The target is a DUF465 domain-containing protein.

Target sequence: MFHEFRDEISVLKASNPHFDKIFEQHNQLDDDIKTAEQQNASDAEINQMKKQKLKLKDEIHAMIMEYKEQQKPKHV

Starting binder sequence: SMYQKVRNEFYILMFAFLLFQDHPAAPEQEARELLADFQEHRDNVQRQLRTGNFSRREIRLMRRYLRETRAAIRALKVALREKRAARLAAQ

Predicted structure:
Amino acid sequence: MFHEFRDEISVLKASNPHFDKIFEQHNQLDDDIKTAEQQNASDAEINQMKKQKLKLKDEIHAMIMEYKEQQKPKHV
Amino acid sequence: SMYQKVRNEFYILMFAFLLFQDHPAAPEQEARELLADFQEHRDNVQRQLRTGNFSRREIRLMRRYLRETRAAIRALKVALREKRAARLAAQ
């Protein structure tokens, strides 16, 4: 299951520019959160960033699940 | 570039790990497969750092990715032990 997400993410990054953009935004936000924690930014700022990252995670997950559904045989 | 490939693989695996953490009922086999993927990535990043030609910024970032990959490996090993213990206690 989770091993399959690795392959599906790779395909989506290469084939869907919107997915690639959202995935990179999530990654950059992860970098920024880690930097802010290292620099002792306020808890409120870090929590706001974490909420945004969670929103992006849910969007990415939904796009992966939609892609998986499209890969299934469709008839009857 | 090789740096971008390392970064892309790191974030793909970290995203899969995030989804795994949201799924506490995931079977032991899922933890094993993900652990194997992270261990392969760790070995690749170590090899690339020894043999590759990267900028100072790229090396700094790859070392951070390596540290986080190692942390994910530790967490997956803990999760695997906990899932085994819970399964045996339920027998």
């Amino acid at each position: 299951m989770f091993h399959e997400f690795r392959d599906e993410i790779s395909v989506l990054k290469a084939s869907n520019p919107h997915f690639d953009k959202i995935f990179e935004q999530h990654n950059q936000l992860d970098d920024d959160i880690k930097t802010a924690e290292q620099q002792n930014a306020s808890d409120a700022e870090i929590n706001q960033m974490k909420k945004q990252k969670l929103k992006l995670k849910d969007e990415i997950h939904a796009m992966i699940m939609e892609y998986k559904e499209q890969q299934k045989p469709k008839h009857v | 570039s090789m740096y971008q490939k390392v970064r892309n693989e790191f974030y793909i695996l970290m995203f899969a790990f995030l989804l795994f953490q949201d799924h506490p009922a995931a079977p032991e086999q899922e933890a094993r497969e993900l652990l194997a993927d992270f261990q392969e990535h760790r070995d690749n990043v170590q090899r690339q750092l020894r043999t590759g030609n990267f900028s100072r910024r790229e090396i700094r970032l790859m070392r951070r990715y390596l540290r986080e990959t190692r942390a994910a490996i530790r967490a997956l090993k803990v999760a695997l032990r906990e899932k085994r213990a819970a399964r045996l206690a339920a027998q």

Every structure and every outcome reported here is a computational prediction, not an experimental measurement.

The binder mutation Glu9Leu is strongly disfavored by the calculation. In the starting design, which serves as the parent sequence, Glu9 on helix 1 forms a salt bridge with target Arg6. Leucine has no charge to offer the arginine, and the variant cannot be placed reliably on the target. The lost charge pair is the likely cause, and Glu9 stays.

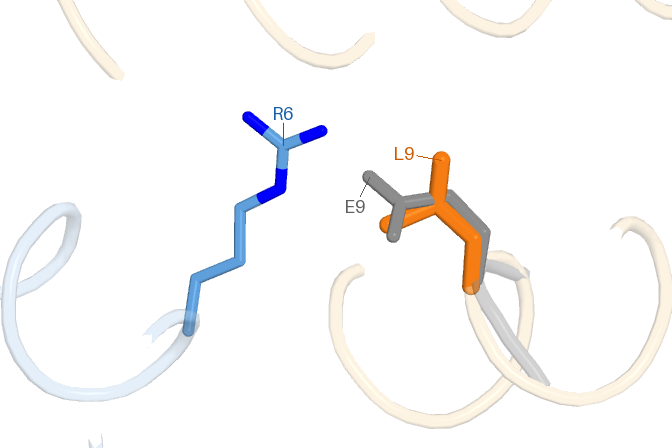
Glu9Leu laid onto the parent's pose beside target Arg6, with the old side chain gray, the new one orange and the target residue blue. Throughout, dashed lines are the polar contacts of just the one model drawn; the discussion ignores those that don't recur across predictions.

Asn8Asp and Val45Leu together score above the parent sequence. On helix 1, Asn8 only grazes target Lys13, while Asp8 lies near the similarly charged target Glu24. Position 45, on helix 2, makes no lasting target contact with either side chain. These local contacts do not explain the gain, although elsewhere binder Glu33 now meets target His3 and binder Leu61 meets target Asp31. Neither mutation can be credited alone, and both pass into the new parent sequence.

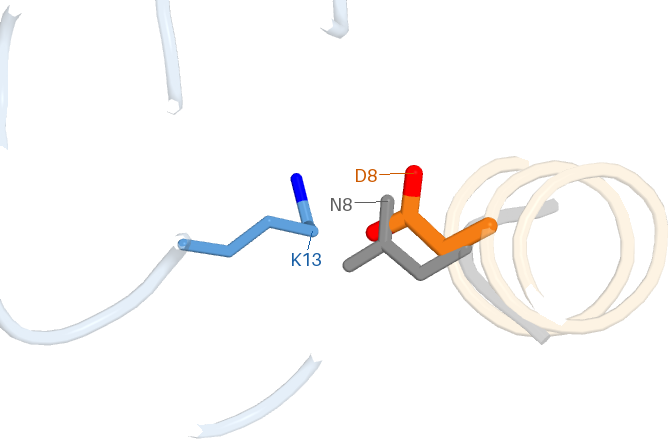
Asn8Asp, shown with target Lys13.

A variant with Gln4Arg and Leu19Tyr, both on helix 1, scores below the parent sequence. Position 4 only brushes target Glu24, before and after. Leu19 rests against target Phe5 and His61, whereas Tyr19 lies against target Met1, Phe2 and Phe5, and binder Leu34 also reaches that Phe2. The larger ring may fit poorly beside His61, but its effect cannot be separated from that of Arg4. Neither mutation is kept.

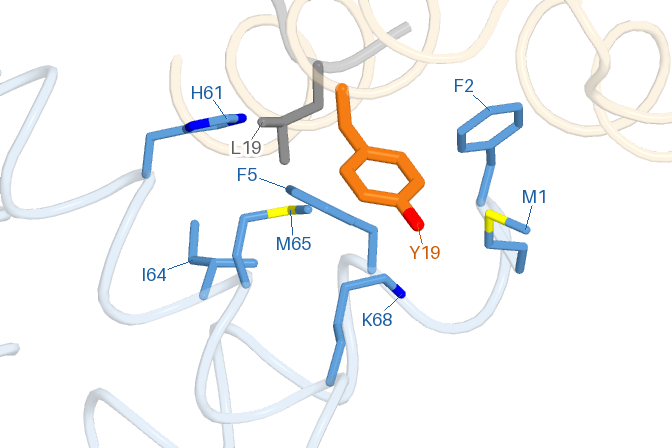
Leu19Tyr among target residues including Met1, Phe2, Phe5 and His61.

Glu68Phe, on helix 3, is predicted to be neutral. Glu68 forms a salt bridge with target Lys34 but also sits near the negative target Asp30. Phenylalanine gives up both the attraction and the repulsion and simply leans on Lys34, so the changes may cancel. Other contacts are traded too: binder Arg64 gains a hydrogen bond to target Thr35, for example, while binder Leu18 leaves target Lys57. The parent sequence is unchanged.

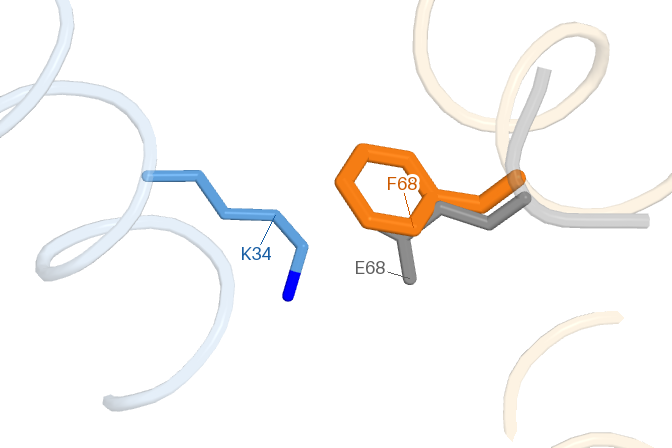
Glu68Phe next to target Lys34.

The calculation strongly disfavors Phe15Asn. From helix 1, Phe15 nestles among target Phe23, His26, Lys57 and Ile60, where rings and aliphatic carbons suit a large nonpolar group. The small, polar asparagine only skims these residues, and binder Leu18 loses its contact with Lys57. The pocket is probably left underfilled, and Phe15 is retained.

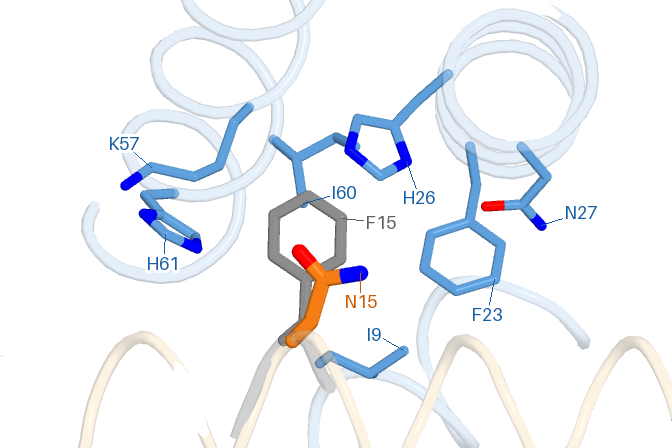
Phe15Asn with surrounding target residues, including Phe23, His26, Lys57 and Ile60.

With Arg57His, the binder scores about level with the parent sequence. Arg57, on helix 3, makes only glancing contact with target Gln28, and histidine finds no consistent partner. There seems to be little to lose at such a peripheral position, and the mutation is not adopted.

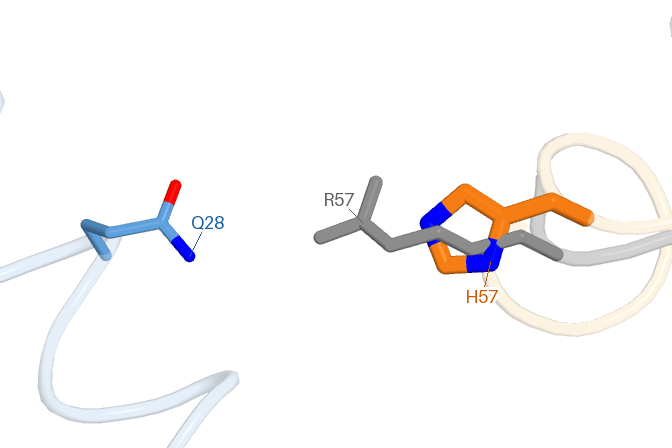
Arg57His, shown with target Gln28.

Combining Phe15Gln with Arg64His is predicted to be deleterious. Gln15 still reaches target Phe23 and Ile60 and forms hydrogen bonds to target His26 and His61. On helix 3, His64 keeps the contact with target Lys34 but loses the arginine's salt bridges to target Asp30 and Asp31. Glutamine's extra reach may explain why the penalty is milder than with asparagine, though the cost cannot be divided between these two mutations. Both are dropped.

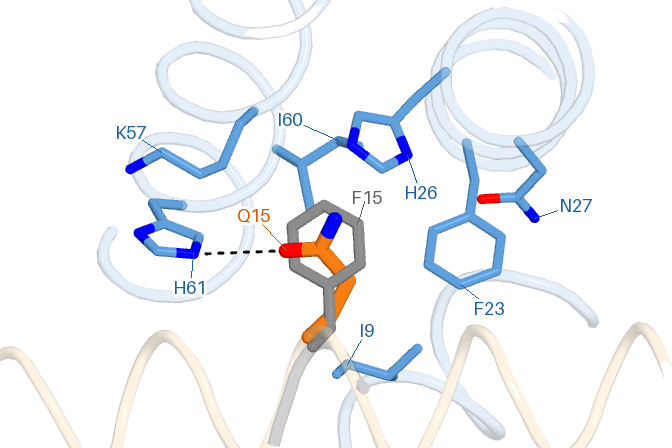
Phe15Gln amid target residues including Phe23, His26, Ile60 and His61.

Glu30Met and Asp37Tyr, both on helix 2, together score far below the parent sequence. Glu30 lies against target Met1 and hydrogen-bonds to its backbone, while Asp37 hydrogen-bonds to target His3 and forms a salt bridge with target Arg6. With both carboxylates gone, the model finds no dependable arrangement for the complex. These acids probably help secure the target's N-terminal end, and both remain.

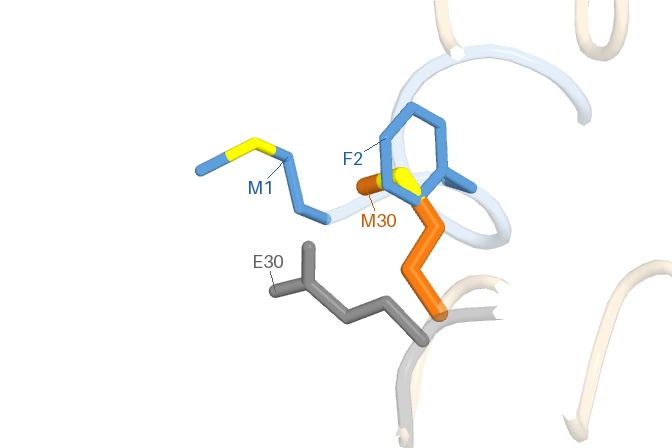
Glu30Met laid onto the parent's pose, with target Met1 and Phe2.

Leu19Met is disfavored by the calculation. Methionine preserves the leucine's contacts with target Phe5 and His61 and extends to target Phe2 and Lys57, so the contacts alone do not explain the result. Perhaps compact, branched leucine fits better than a longer, flexible chain. Touching more residues need not improve a design, and Leu19 stays.

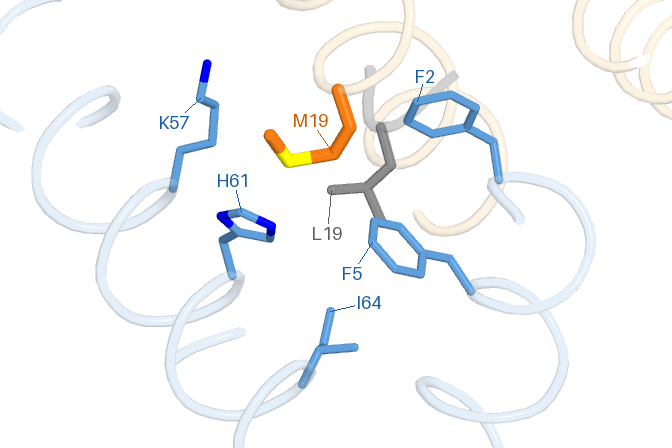
Leu19Met with target Phe2, Phe5, Lys57, His61 and Ile64.

Arg7Lys, on helix 1, scores below the parent sequence. Arg7 forms salt bridges with both target Glu24 and Asp31 while lying along target Asn27. Lysine keeps Asn27 and Asp31 but gives up Glu24, which instead takes a hydrogen bond from binder Gln4. Since the charge is unchanged, arginine's length and broad guanidinium group probably make the difference. The parent sequence keeps Arg7.

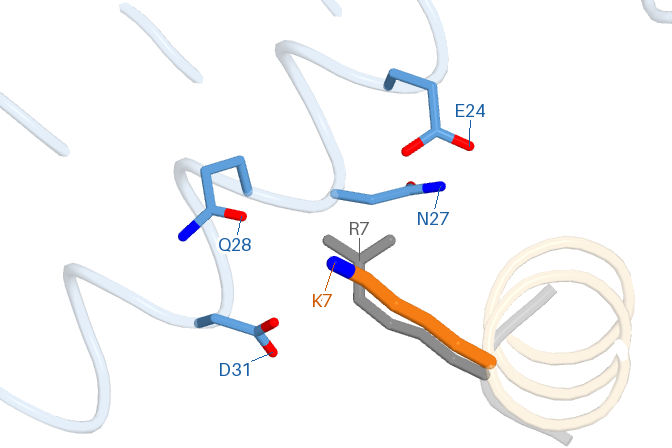
Arg7Lys beside target Glu24, Asn27, Gln28 and Asp31.

The pair Asp8Lys and Phe15Asn is predicted to be highly deleterious. Lysine would in principle remove the repulsion between binder Asp8 and target Glu24, but the variant has no trustworthy modelled position in which to check this. Phe15Asn is already very costly alone and could account for the result, so little can be concluded about Lys8. Neither is carried forward.

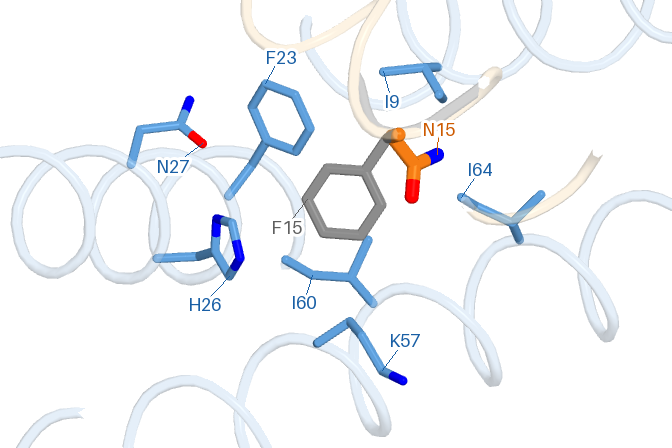
Phe15Asn laid onto the parent's pose, near target residues including Phe23, His26, Lys57 and Ile60.

On its own, Glu30Leu scores far below the parent sequence. A leucine side chain cannot reproduce the glutamate's hydrogen bond to the backbone of target Met1, and it makes no stable contact in exchange. The binder shifts, separating its Leu19 from target His61 and its Glu33 from target His3, and breaking the salt bridge between its Asp37 and target Arg6. Glu30 appears to help set the alignment of the whole interface, and it is retained.

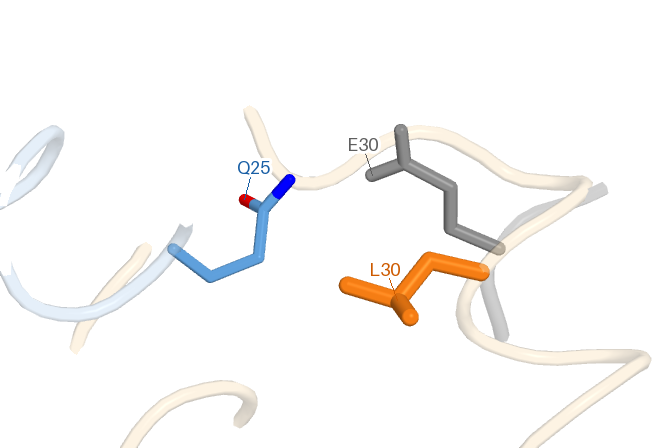
Glu30Leu with the parent binder laid onto the new pose, shown with target Gln25.

Ala16Ile, on helix 1, is predicted to be beneficial. Alanine scarcely reaches target Phe2, whereas isoleucine fits against target Phe2, Phe5, Arg6 and Ile9, apparently filling a largely hydrophobic space. Binder Glu40 also gains a salt bridge to target Arg6. These gains seem to outweigh losses elsewhere: binder Arg7 releases target Asp31, and binder Tyr11 loses its contact with target Phe23 and its hydrogen bond to the backbone of target Asn27. This variant becomes the parent sequence.

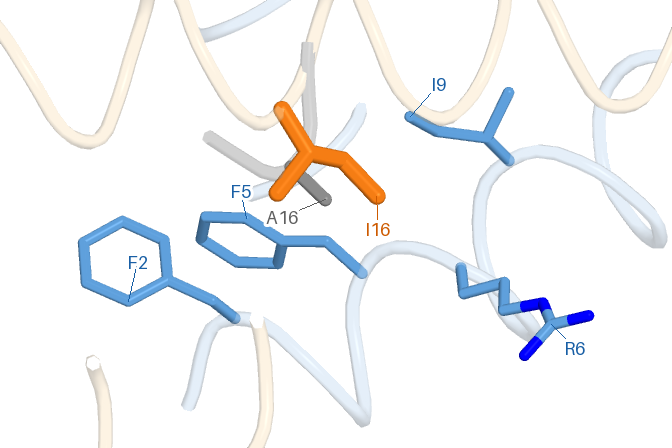
Ala16Ile with target Phe2, Phe5, Arg6 and Ile9.

Together, Ile12Leu and Ile16Gln are strongly disfavored by the calculation. On helix 1, Ile12 contacts target Arg6, Ile9, Lys13 and Phe23, of which leucine keeps only Arg6 and Ile9. Gln16 exchanges the isoleucine's packing for a hydrogen bond to the backbone of target Phe2, and binder Glu40 loses its salt bridge. Reduced nonpolar packing is a plausible cause, though either position could dominate. Both isoleucines stay.

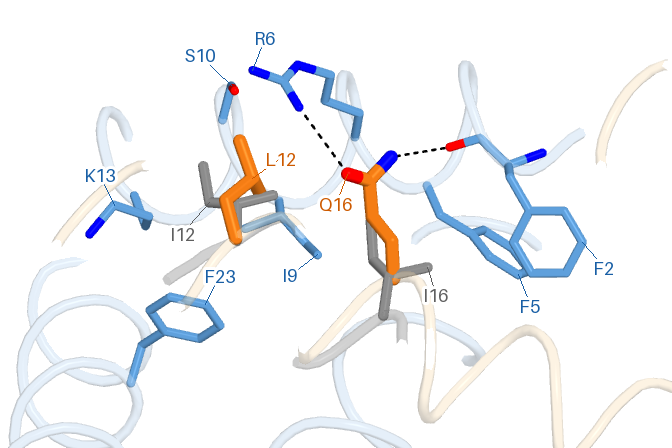
Ile12Leu and Ile16Gln with target residues including Phe2, Phe5, Arg6, Ile9, Lys13 and Phe23.

The calculation is essentially indifferent to Val6Ile. Although position 6 lies on helix 1, neither valine nor isoleucine engages the target in a sustained way, so the added carbon presumably has nothing to contribute to the interface. Val6 remains.

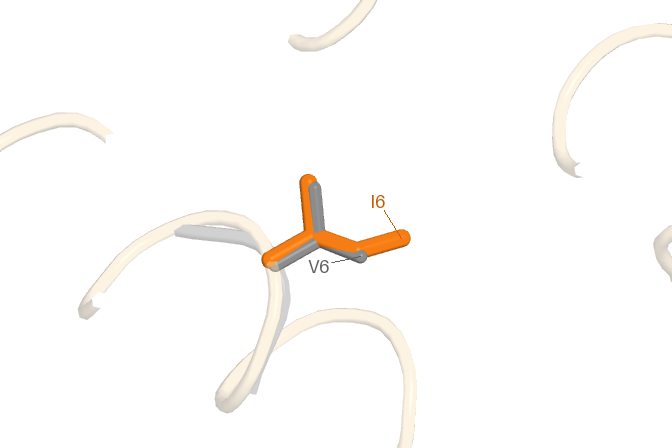
Val6Ile, with no target residue near enough to be drawn.

A variant carrying Phe15Tyr and Arg64His scores far below the parent sequence. Tyr15 keeps target Ile60 but leaves target Phe23, His26 and Lys57 for Ile9, Ile64 and His61, hydrogen-bonding to the last. Binder Ile16, Leu18 and Leu19 all lose some packing, although binder Arg7 and Tyr11 recover contacts. His64 touches target Lys34 in place of the arginine's salt bridge to target Asp31. The tyrosine hydroxyl may draw the ring out of its seat, but the lost charge pair could also contribute. Neither mutation is kept.

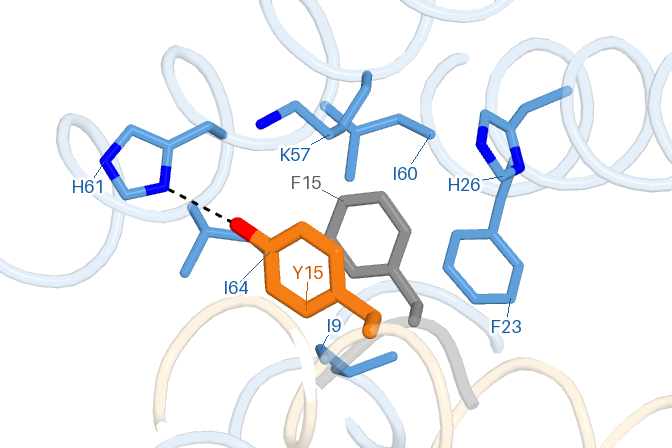
Phe15Tyr among target Ile9, Phe23, His26, Lys57, Ile60, His61 and Ile64.

Asp8Tyr with Phe20Leu is predicted to be strongly deleterious. Tyr8 removes the like-charge pairing with target Glu24 and settles against target Lys13 and Phe23, while Leu20, also on helix 1, touches target Phe2 as phenylalanine does. Binder Arg7 and Tyr11 gain contacts, but binder Ile12, Phe15 and Ile16 part from target Lys13, His26 and Ile9, respectively. The tyrosine may crowd the central packing, or leucine may be a poor substitute for an aromatic ring against Phe2. Both mutations are set aside.

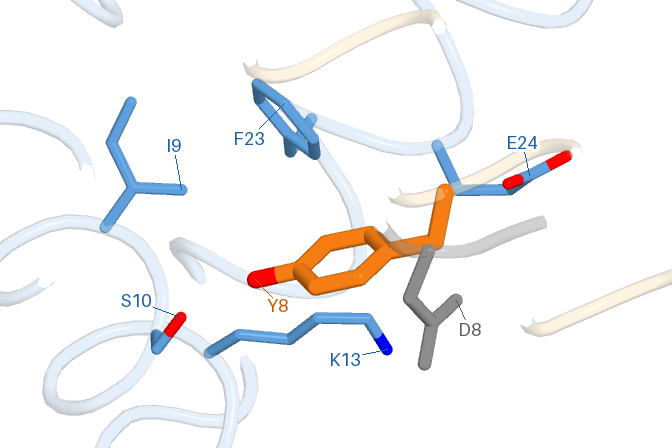
Asp8Tyr with target Ile9, Ser10, Lys13, Phe23 and Glu24.

The best design overall carries Asn8Asp, Ala16Ile and Val45Leu. It scores far above the starting design, and its interface is predicted with confidence.

Final binder sequence: SMYQKVRDEFYILMFIFLLFQDHPAAPEQEARELLADFQEHRDNLQRQLRTGNFSRREIRLMRRYLRETRAAIRALKVALREKRAARLAAQ

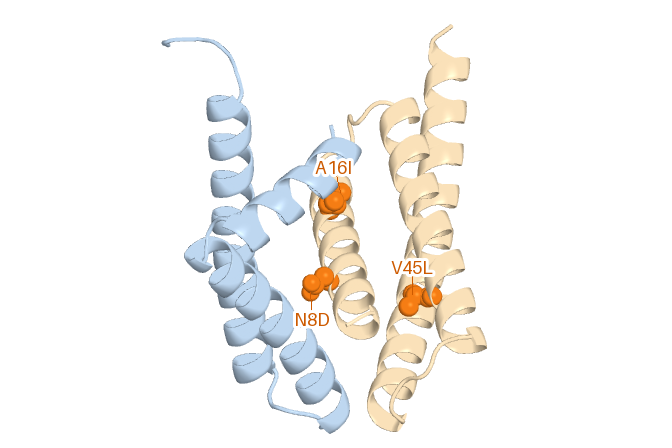
The whole final complex, with the target pale blue, the binder pale orange and the side chains that differ from the start as orange spheres.

Against this target, the predictions favor a closely fitted nonpolar face on binder helix 1. Position 15 prefers phenylalanine, seated among target Phe23, His26, Lys57 and Ile60. Position 16 does better with isoleucine than with alanine against target Phe2, Phe5, Arg6 and Ile9, and position 19 suits leucine against target Phe5 and His61. Binder Ile12 and Phe20 extend this face, although the evidence for them comes only from paired mutations.

Around that face, the predictions favor specific polar partners. Binder Glu9, Asp37 and Glu40 present acids to target Arg6, and binder Glu30 hydrogen-bonds to the backbone of target Met1 and Phe2. Binder Arg7 and Arg64 pair with target Glu24 and Asp31, respectively, with arginine preferred to lysine at position 7. Of these, Arg7, Glu9 and Glu30 have the support of single mutations.

The calculations argue against nonpolar replacements for the acids at binder positions 9 and 30, against smaller or more polar side chains at 15, and against longer ones at 19. Variants that trade central packing for new hydrogen bonds also score below their parents, while the substitutions tried at binder positions 6, 57 and 68 make little predicted difference.